A Helical Minibinder Against a Winged Helix-Turn-Helix Regulator

The target is a winged helix-turn-helix transcriptional regulator from the Roseobacteraceae, or possibly one domain of it.

Target sequence: MSTDQTIARSFNALAHPRRVRLFRLLIETPERGTSVTALQIATGFEKAALLHHLTVMERAGLITRRRRGSSVAQAITPGPLAAAMAEVTSLTRSATPAVRAV

The site is mostly helical and rich in arginine and histidine. It faces a 66-residue minibinder whose second helix makes most of the contacts.

Starting binder: MTESERYKAEAHEILDRKEELFRRLAEATSEEEKAAIDDEIFFASRDLDFVFEKFYEAREREKEQQ

Folding the sequences together gives this model.
Amino acid sequence: MSTDQTIARSFNALAHPRRVRLFRLLIETPERGTSVTALQIATGFEKAALLHHLTVMERAGLITRRRRGSSVAQAITPGPLAAAMAEVTSLTRSATPAVRAV
Amino acid sequence: MTESERYKAEAHEILDRKEELFRRLAEATSEEEKAAIDDEIFFASRDLDFVFEKFYEAREREKEQQ
Repeated sequence: MSTDQTIARSFNALAHPRRVRLFRLLIETPERGTSVTALQIATGFEKAALLHHLTVMERAGLITRRRRGSSVAQAITPGPLAAAMAEVTSLTRSATPAVRAV
Repeated sequence: MTESERYKAEAHEILDRKEELFRRLAEATSEEEKAAIDDEIFFASRDLDFVFEKFYEAREREKEQQ
């Protein structure tokens, strides 16, 4: 996967209001994670839609699944998103400062 | 069939396609094949974003009509 595709996939993981809401919930317990059931209760999202959004975030590397005994929790892994943001910021800072129209 | 039931059915058709794509991805041996399947999964996921939002909109309208 190209660097451009990697950046695009990372930003796509949050390019949806429901995924932003999930991100806000997940970052409250970043080390323990949060179960699918707890997310369903907190959001009221239809289960198939919730699982879809979690799959998009997982494939982008934004979350990982962690075992907690017999259950599975979703936990934020912010590294890929942080890397994508840093790359875009670096590119922007490398550009010649814009000449402002007077 | 209600409007929301139609969108939910459409979402499940796309989910079935994604399951097939994941199975094909696991069996793929060339990097070119893997990349093509990954692109199909990516775009199917964007279709699901749209269809699930249509489902919620339709369900909300149907609740207001009850």

On the target, R9 and R59 form one basic patch, and H16, R18 and R19 another. Nearby, A48, A49 and H52 offer a surface for packing, with the acidic E46 on an adjoining loop. Every structure and verdict here comes from computation, and no affinity has been measured. Each design applies one or more swaps to the binder and is compared with the current lead, initially the starting sequence.

The first design is D49->I. The aspartate forms a salt bridge with the target's R19, hydrogen bonds to H52 and packs against H16. Predicted affinity falls sharply, and no reliable pose emerges. Isoleucine offers neither charge nor hydrogen bonding, so it probably leaves this polar cluster without a partner.

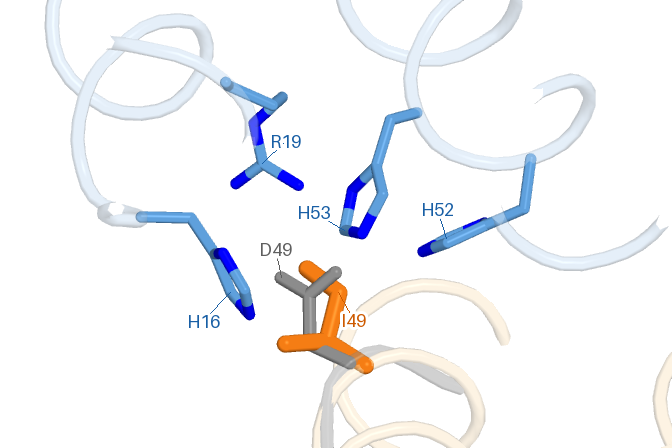
D49->I overlaid on the earlier pose near target H16, R19, H52 and H53, with the old side chain gray, the new one orange and target residues blue. These views use one predicted model apiece and draw its polar contacts as dashes; the description keeps to bonds found in a majority of the models.

F42->R + F52->K + Y56->F changes three aromatic residues. F42 lies against the target's R9 and N12, and F52 against A48, A49 and H52. Y56 touches the target's R18, E46 and A49 and hydrogen bonds to the E46 backbone. The design scores far below the lead and has no dependable placement. Trading rings for positive charges on a basic surface is a plausible cause, though the swaps cannot be separated here.

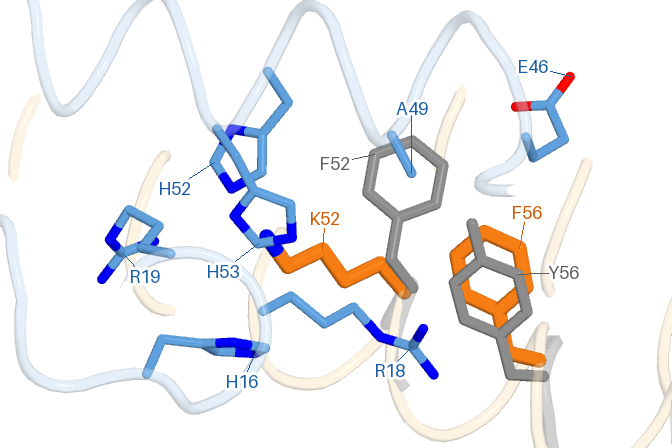
F52->K and Y56->F overlaid on the earlier pose near target R18, E46, A49 and H52.

F52->W alters the ring that covers the target's A48, A49 and H52. Predicted affinity is essentially unchanged, and the lead stays. Tryptophan covers the same residues, while the binder's R59 gains a salt bridge to target E46 and its Y56 loses touch with target A49. The surface appears to accept a larger ring without rewarding it.

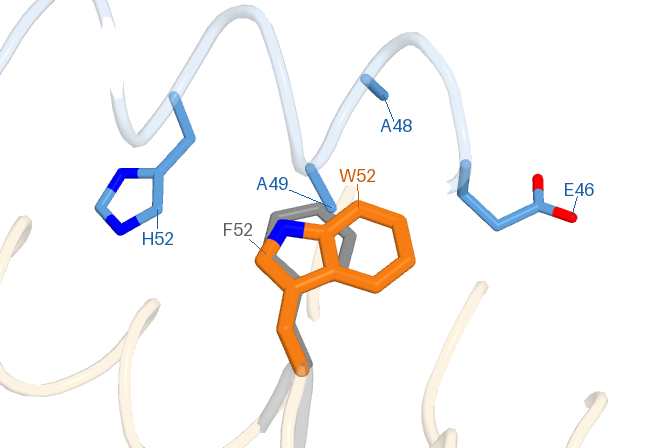
F52->W with target E46, A48, A49 and H52.

F42->K replaces the ring packed against the target's R9 and N12. This swap is predicted to weaken binding greatly, and the model cannot place the binder with confidence. Lysine probably costs twice, removing a flat packing face and putting a positive charge beside an arginine.

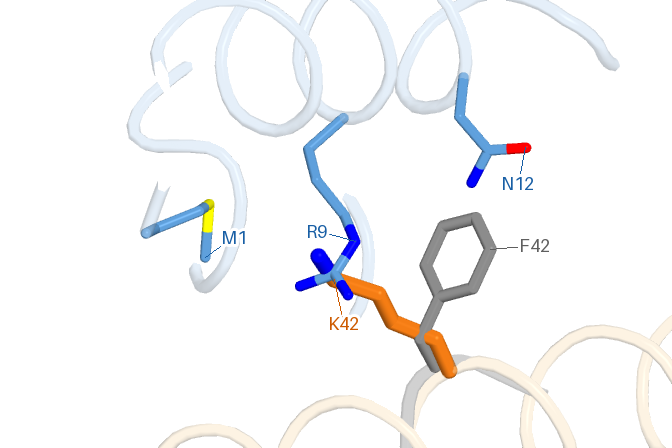
F42->K overlaid on the earlier pose near target M1, R9 and N12.

Next comes L25->I + F42->A + S45->K. Besides F42 on the target's R9 and N12, this involves L25, which grazes target R59, and S45, which grazes H52 and V56. The result scores far below the lead, with no convincing pose. Loss of the ring would fit the earlier results at position 42, but a long lysine may also crowd the space the serine occupied.

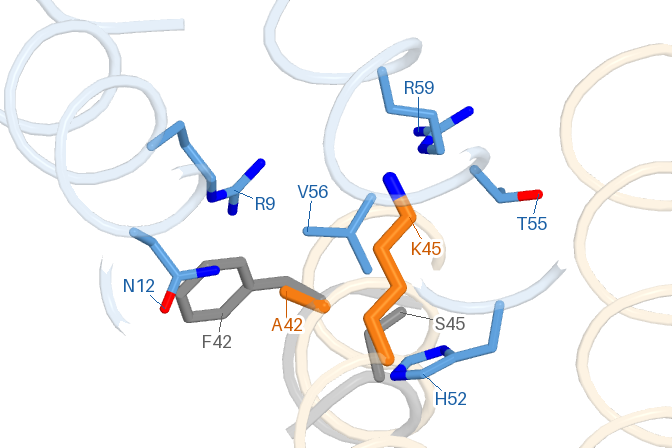
F42->A and S45->K overlaid on the earlier pose near target R9, N12, H52 and V56.

In K18->L + D49->N, the lysine being replaced only brushes the target's H52 and T55, whereas the aspartate engages H16, R19 and H52. Predicted affinity drops steeply and the pose becomes uncertain. Asparagine keeps roughly the shape of aspartate without its charge, which suggests that the salt bridge to target R19 matters, although K18->L may contribute.

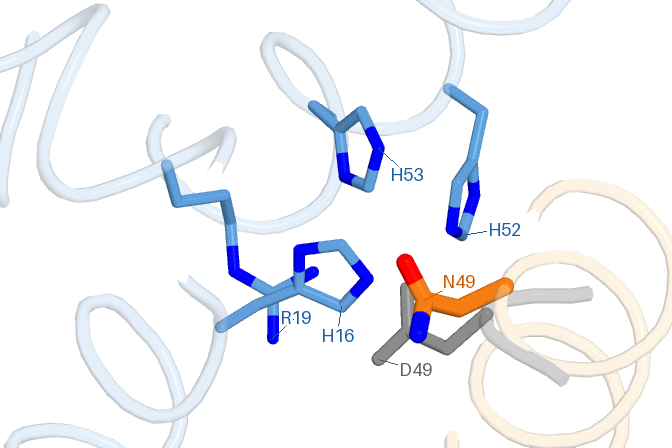
D49->N overlaid on the earlier pose near target H16, R19, H52 and H53.

L15->V + F52->H changes a leucine at the edge of target A48 and the ring over A48, A49 and H52. The pair is expected to reduce affinity greatly, and no trustworthy complex results. Histidine is smaller and more polar than phenylalanine or tryptophan and may cover the alanines poorly. The effect of the shorter valine is not isolated.

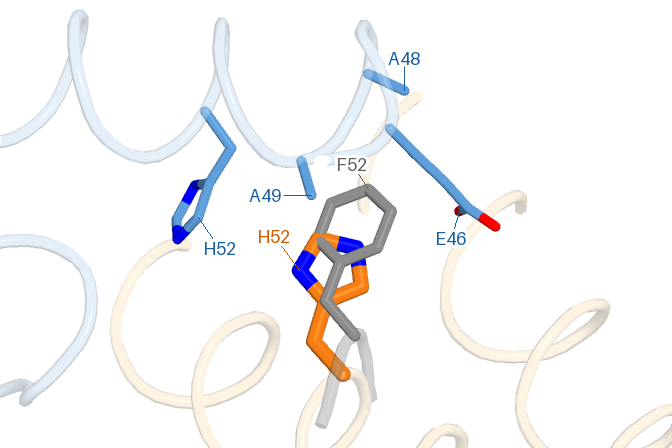
F52->H with target E46, A48, A49 and H52.

Y56->F is now tried alone. The tyrosine packs against the target's R18, E46 and A49, and hydrogen bonds to the E46 backbone. The swap is predicted to strengthen binding, and this design becomes the current lead. Phenylalanine keeps R18 and A49 but gives up E46. The contacts do not explain the gain, though the hydrogen bond may not have repaid the cost of taking a hydroxyl out of water.

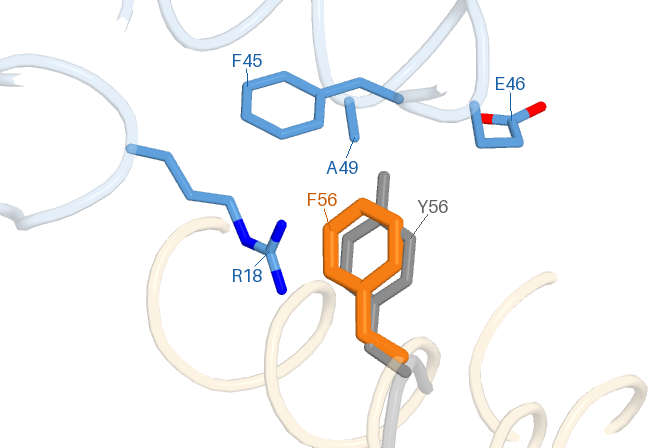
Y56->F with target R18, F45, E46 and A49.

A35->S changes a residue with no consistent target contact. The design scores about level with the lead and is not kept. Serine just reaches the target's Q5, apparently too lightly to matter in this setting.

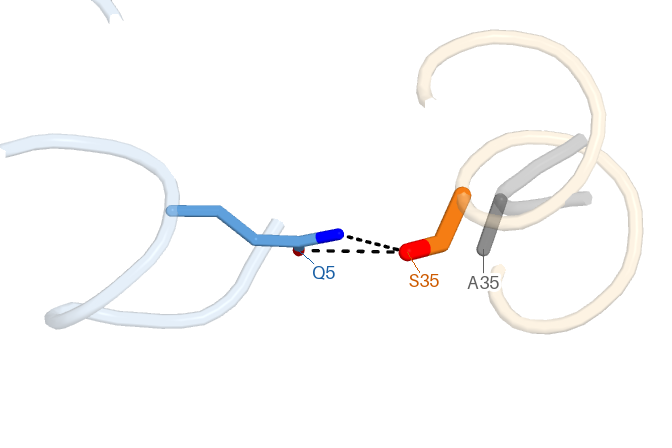
A35->S with target Q5.

I41->L + F52->M + E53->S involves the isoleucine on target R59, the ring on A48, A49 and H52, and a glutamate that packs against H16 and R18 and forms a salt bridge with R18. Predicted affinity falls a long way, leaving no reliable pose. Losing either the ring or the charge could account for this, and the leucine's share is unknown.

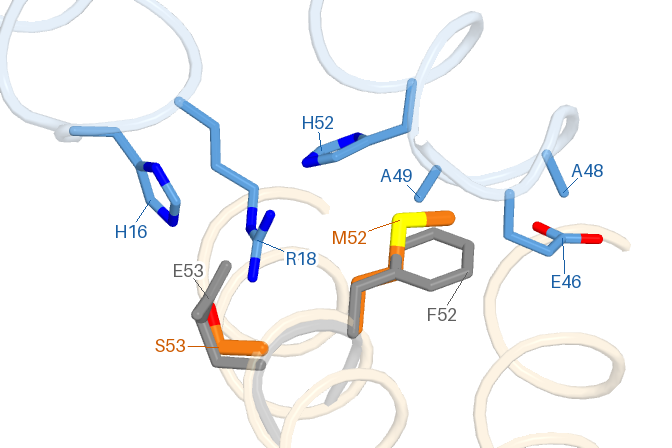
F52->M and E53->S overlaid on the earlier pose near target H16, R18, A48, A49 and H52.

F42->W + D49->W + F56->W puts tryptophan at positions facing the target's R9 and N12, its H16, R19 and H52, and its R18 and A49, respectively. The design scores far below the lead and cannot be placed with any certainty. Removal of D49 is a likely cause, given the earlier designs, but the added bulk may also interfere.

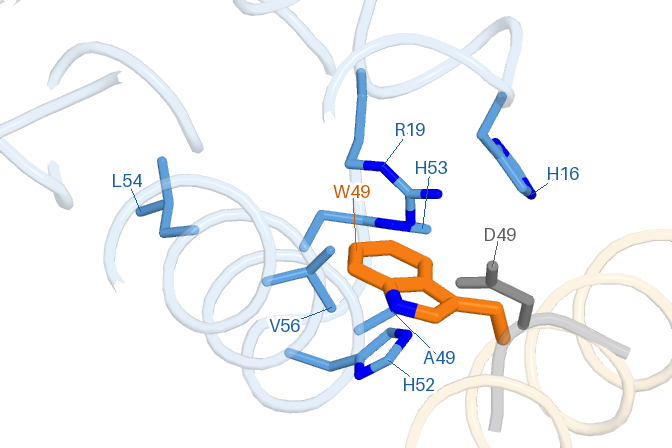
D49->W overlaid on the earlier pose near target H16, R19, H52 and H53.

E13->R + R46->A + F52->W combines swaps at two binder positions lacking steady target contacts with one at the ring over target A48, A49 and H52. It is predicted to weaken binding considerably. Yet tryptophan keeps those partners and adds target E46, while the binder's D39 reaches target Q5 and its R59 pairs with target E46. These contacts do not explain the decline. Since F52->W was neutral earlier, the other swaps may act indirectly, perhaps through charge or helix stability.

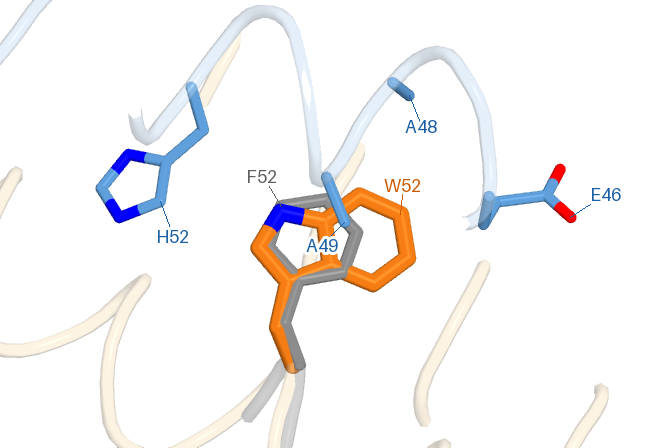
F52->W with target E46, A48, A49 and H52.

A35->S + L48->A joins a swap at an alanine with no regular partner to one at the leucine resting on target H52. Predicted affinity rises, and both swaps carry forward into the new lead. S35 now hydrogen bonds to the target's Q5, including through backbone, and A48 still touches H52. The binder's K8 and F22 gain packing on target E46 and T55. As A35->S alone changed little, the smaller residue at 48 may let the helix settle so that the serine can engage.

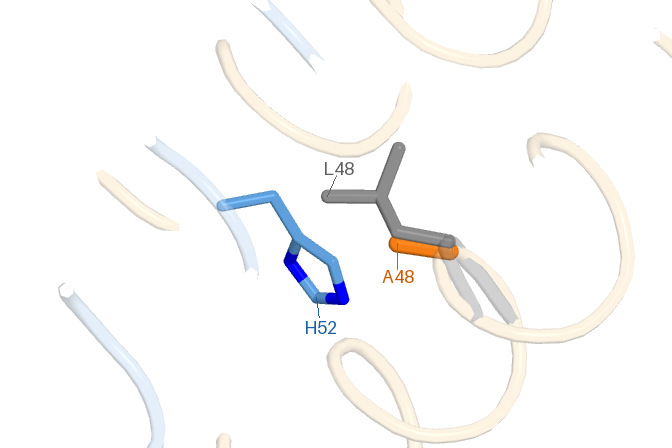
L48->A with target H52.

E53->T + F55->S replaces the glutamate bonded to the target's H16 and R18 and the ring lying on E46. The design scores far below the lead. The binder adopts a different pose, with T53 grazing target G79 and S55 finding no steady partner. The lost interactions probably helped hold this end of the helix in register.

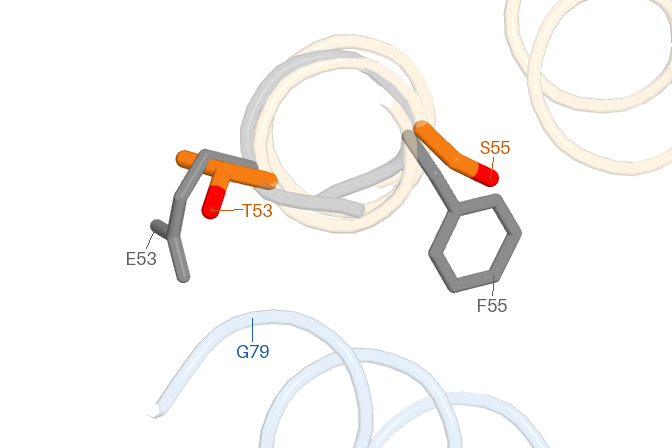
E53->T and F55->S near target G79, with the previous binder overlaid on the variant's pose.

D38->E + D49->Q alters two aspartates, the first paired with the target's R9 and R59, the second engaging H16, R19 and H52. Predicted affinity falls heavily, and no credible pose remains. D38->E keeps its charge, so suspicion rests more on the neutral glutamine at 49, although the longer glutamate may also fit poorly.

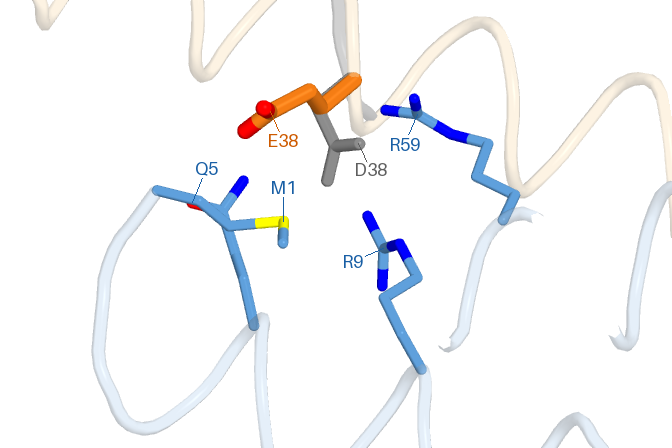
D38->E overlaid on the earlier pose near target M1, Q5, R9 and R59.

S35->G removes the side chain of the serine that hydrogen bonds to target Q5. This is expected to reduce affinity, and the lead is retained. Glycine makes no steady contact. The serine's bonds seem useful in this background, though glycine may also loosen the helix.

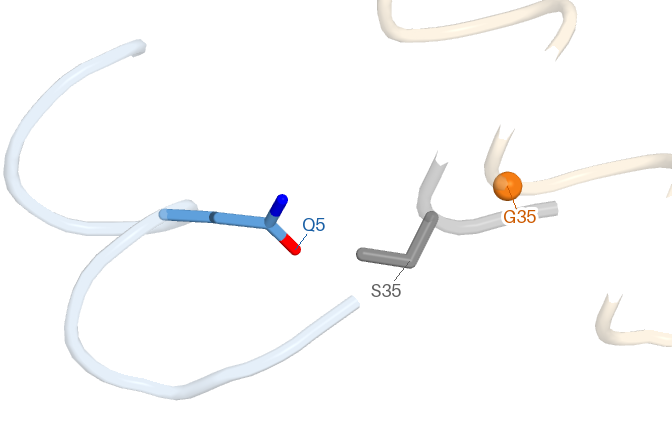
S35->G with target Q5.

D38->N + F52->W + F56->A changes the aspartate paired with the target's R9 and R59, the ring on A48, A49 and H52, and the ring on R18 and A49. The combination scores above the lead and replaces it. N38 hydrogen bonds to target R59 and packs on M1, W52 extends its coverage to E46, and A56 only skims R18. The binder's F42 gains target A8, while its D39 loses a salt bridge to R9, and K8 and F22 lose their packing on E46 and T55. A small residue at 56 may make room for the tryptophan, but no single swap can be credited.

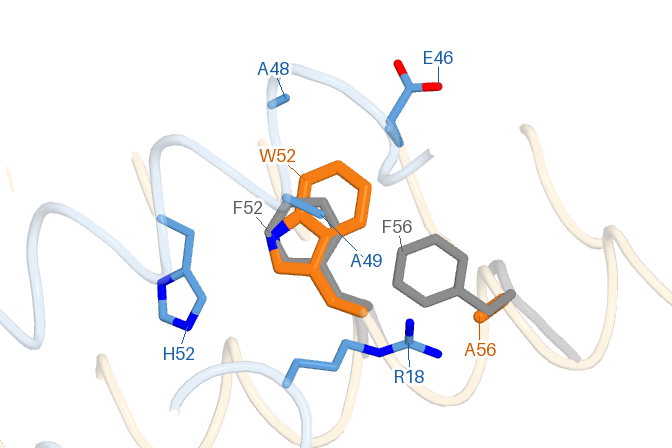
F52->W and F56->A with target R18, E46, A48, A49 and H52.

E53->V replaces the glutamate that hydrogen bonds to target H16 and forms a salt bridge with R18. It is predicted to weaken binding severely. The binder shifts to another pose, in which valine only brushes target G79. This single swap supports the inference that the carboxylate helps position the helix, though valine is also a poorer helix former.

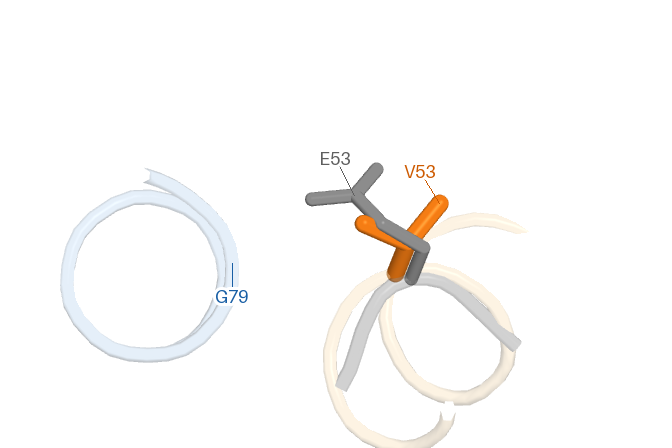
E53->V near target G79, with the previous binder overlaid on the variant's pose.

The best design overall carries A35->S + D38->N + L48->A + F52->W + Y56->A. It scores far above the starting binder, and its interface is predicted with confidence.

Final binder: MTESERYKAEAHEILDRKEELFRRLAEATSEEEKSAINDEIFFASRDADFVWEKFAEAREREKEQQ

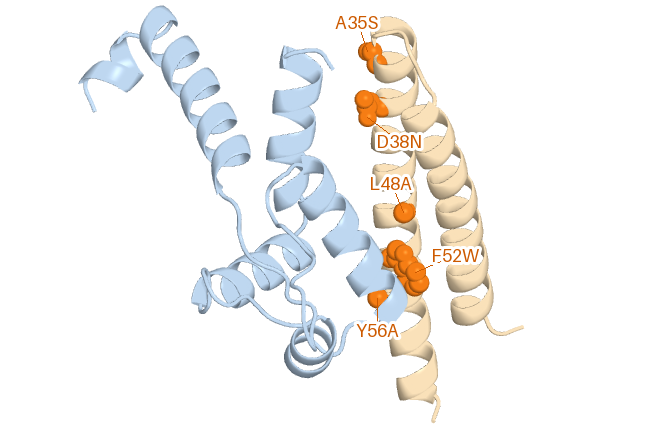
The final complex, with the target pale blue, the binder pale orange and side chains that differ from the start shown as orange spheres.

Against this target, the predictions favor a helix carrying two well-placed acids and two aromatic rings. The binder's D49 meets target H16, R19 and H52, and its E53 meets H16 and R18. Every design that replaces either acid scores far lower. Phenylalanine at binder position 42 suits target R9 and N12, and phenylalanine or tryptophan at 52 suits the A48, A49 and H52 surface.

Around that core, the predictions favor serine at binder position 35 for target Q5 when paired with alanine at 48. In the final combination, position 38 can be a neutral hydrogen-bonding residue and position 56 can be small. The binder's K8, F22, I41 and F55 retain contacts with target E46 or R59, but their individual value is untested. The changes to avoid, as modelled, are neutral residues at 49 or 53, a positive charge at 42, glycine at 35 and, on the weaker evidence of combined swaps, a smaller or nonaromatic side chain at 52.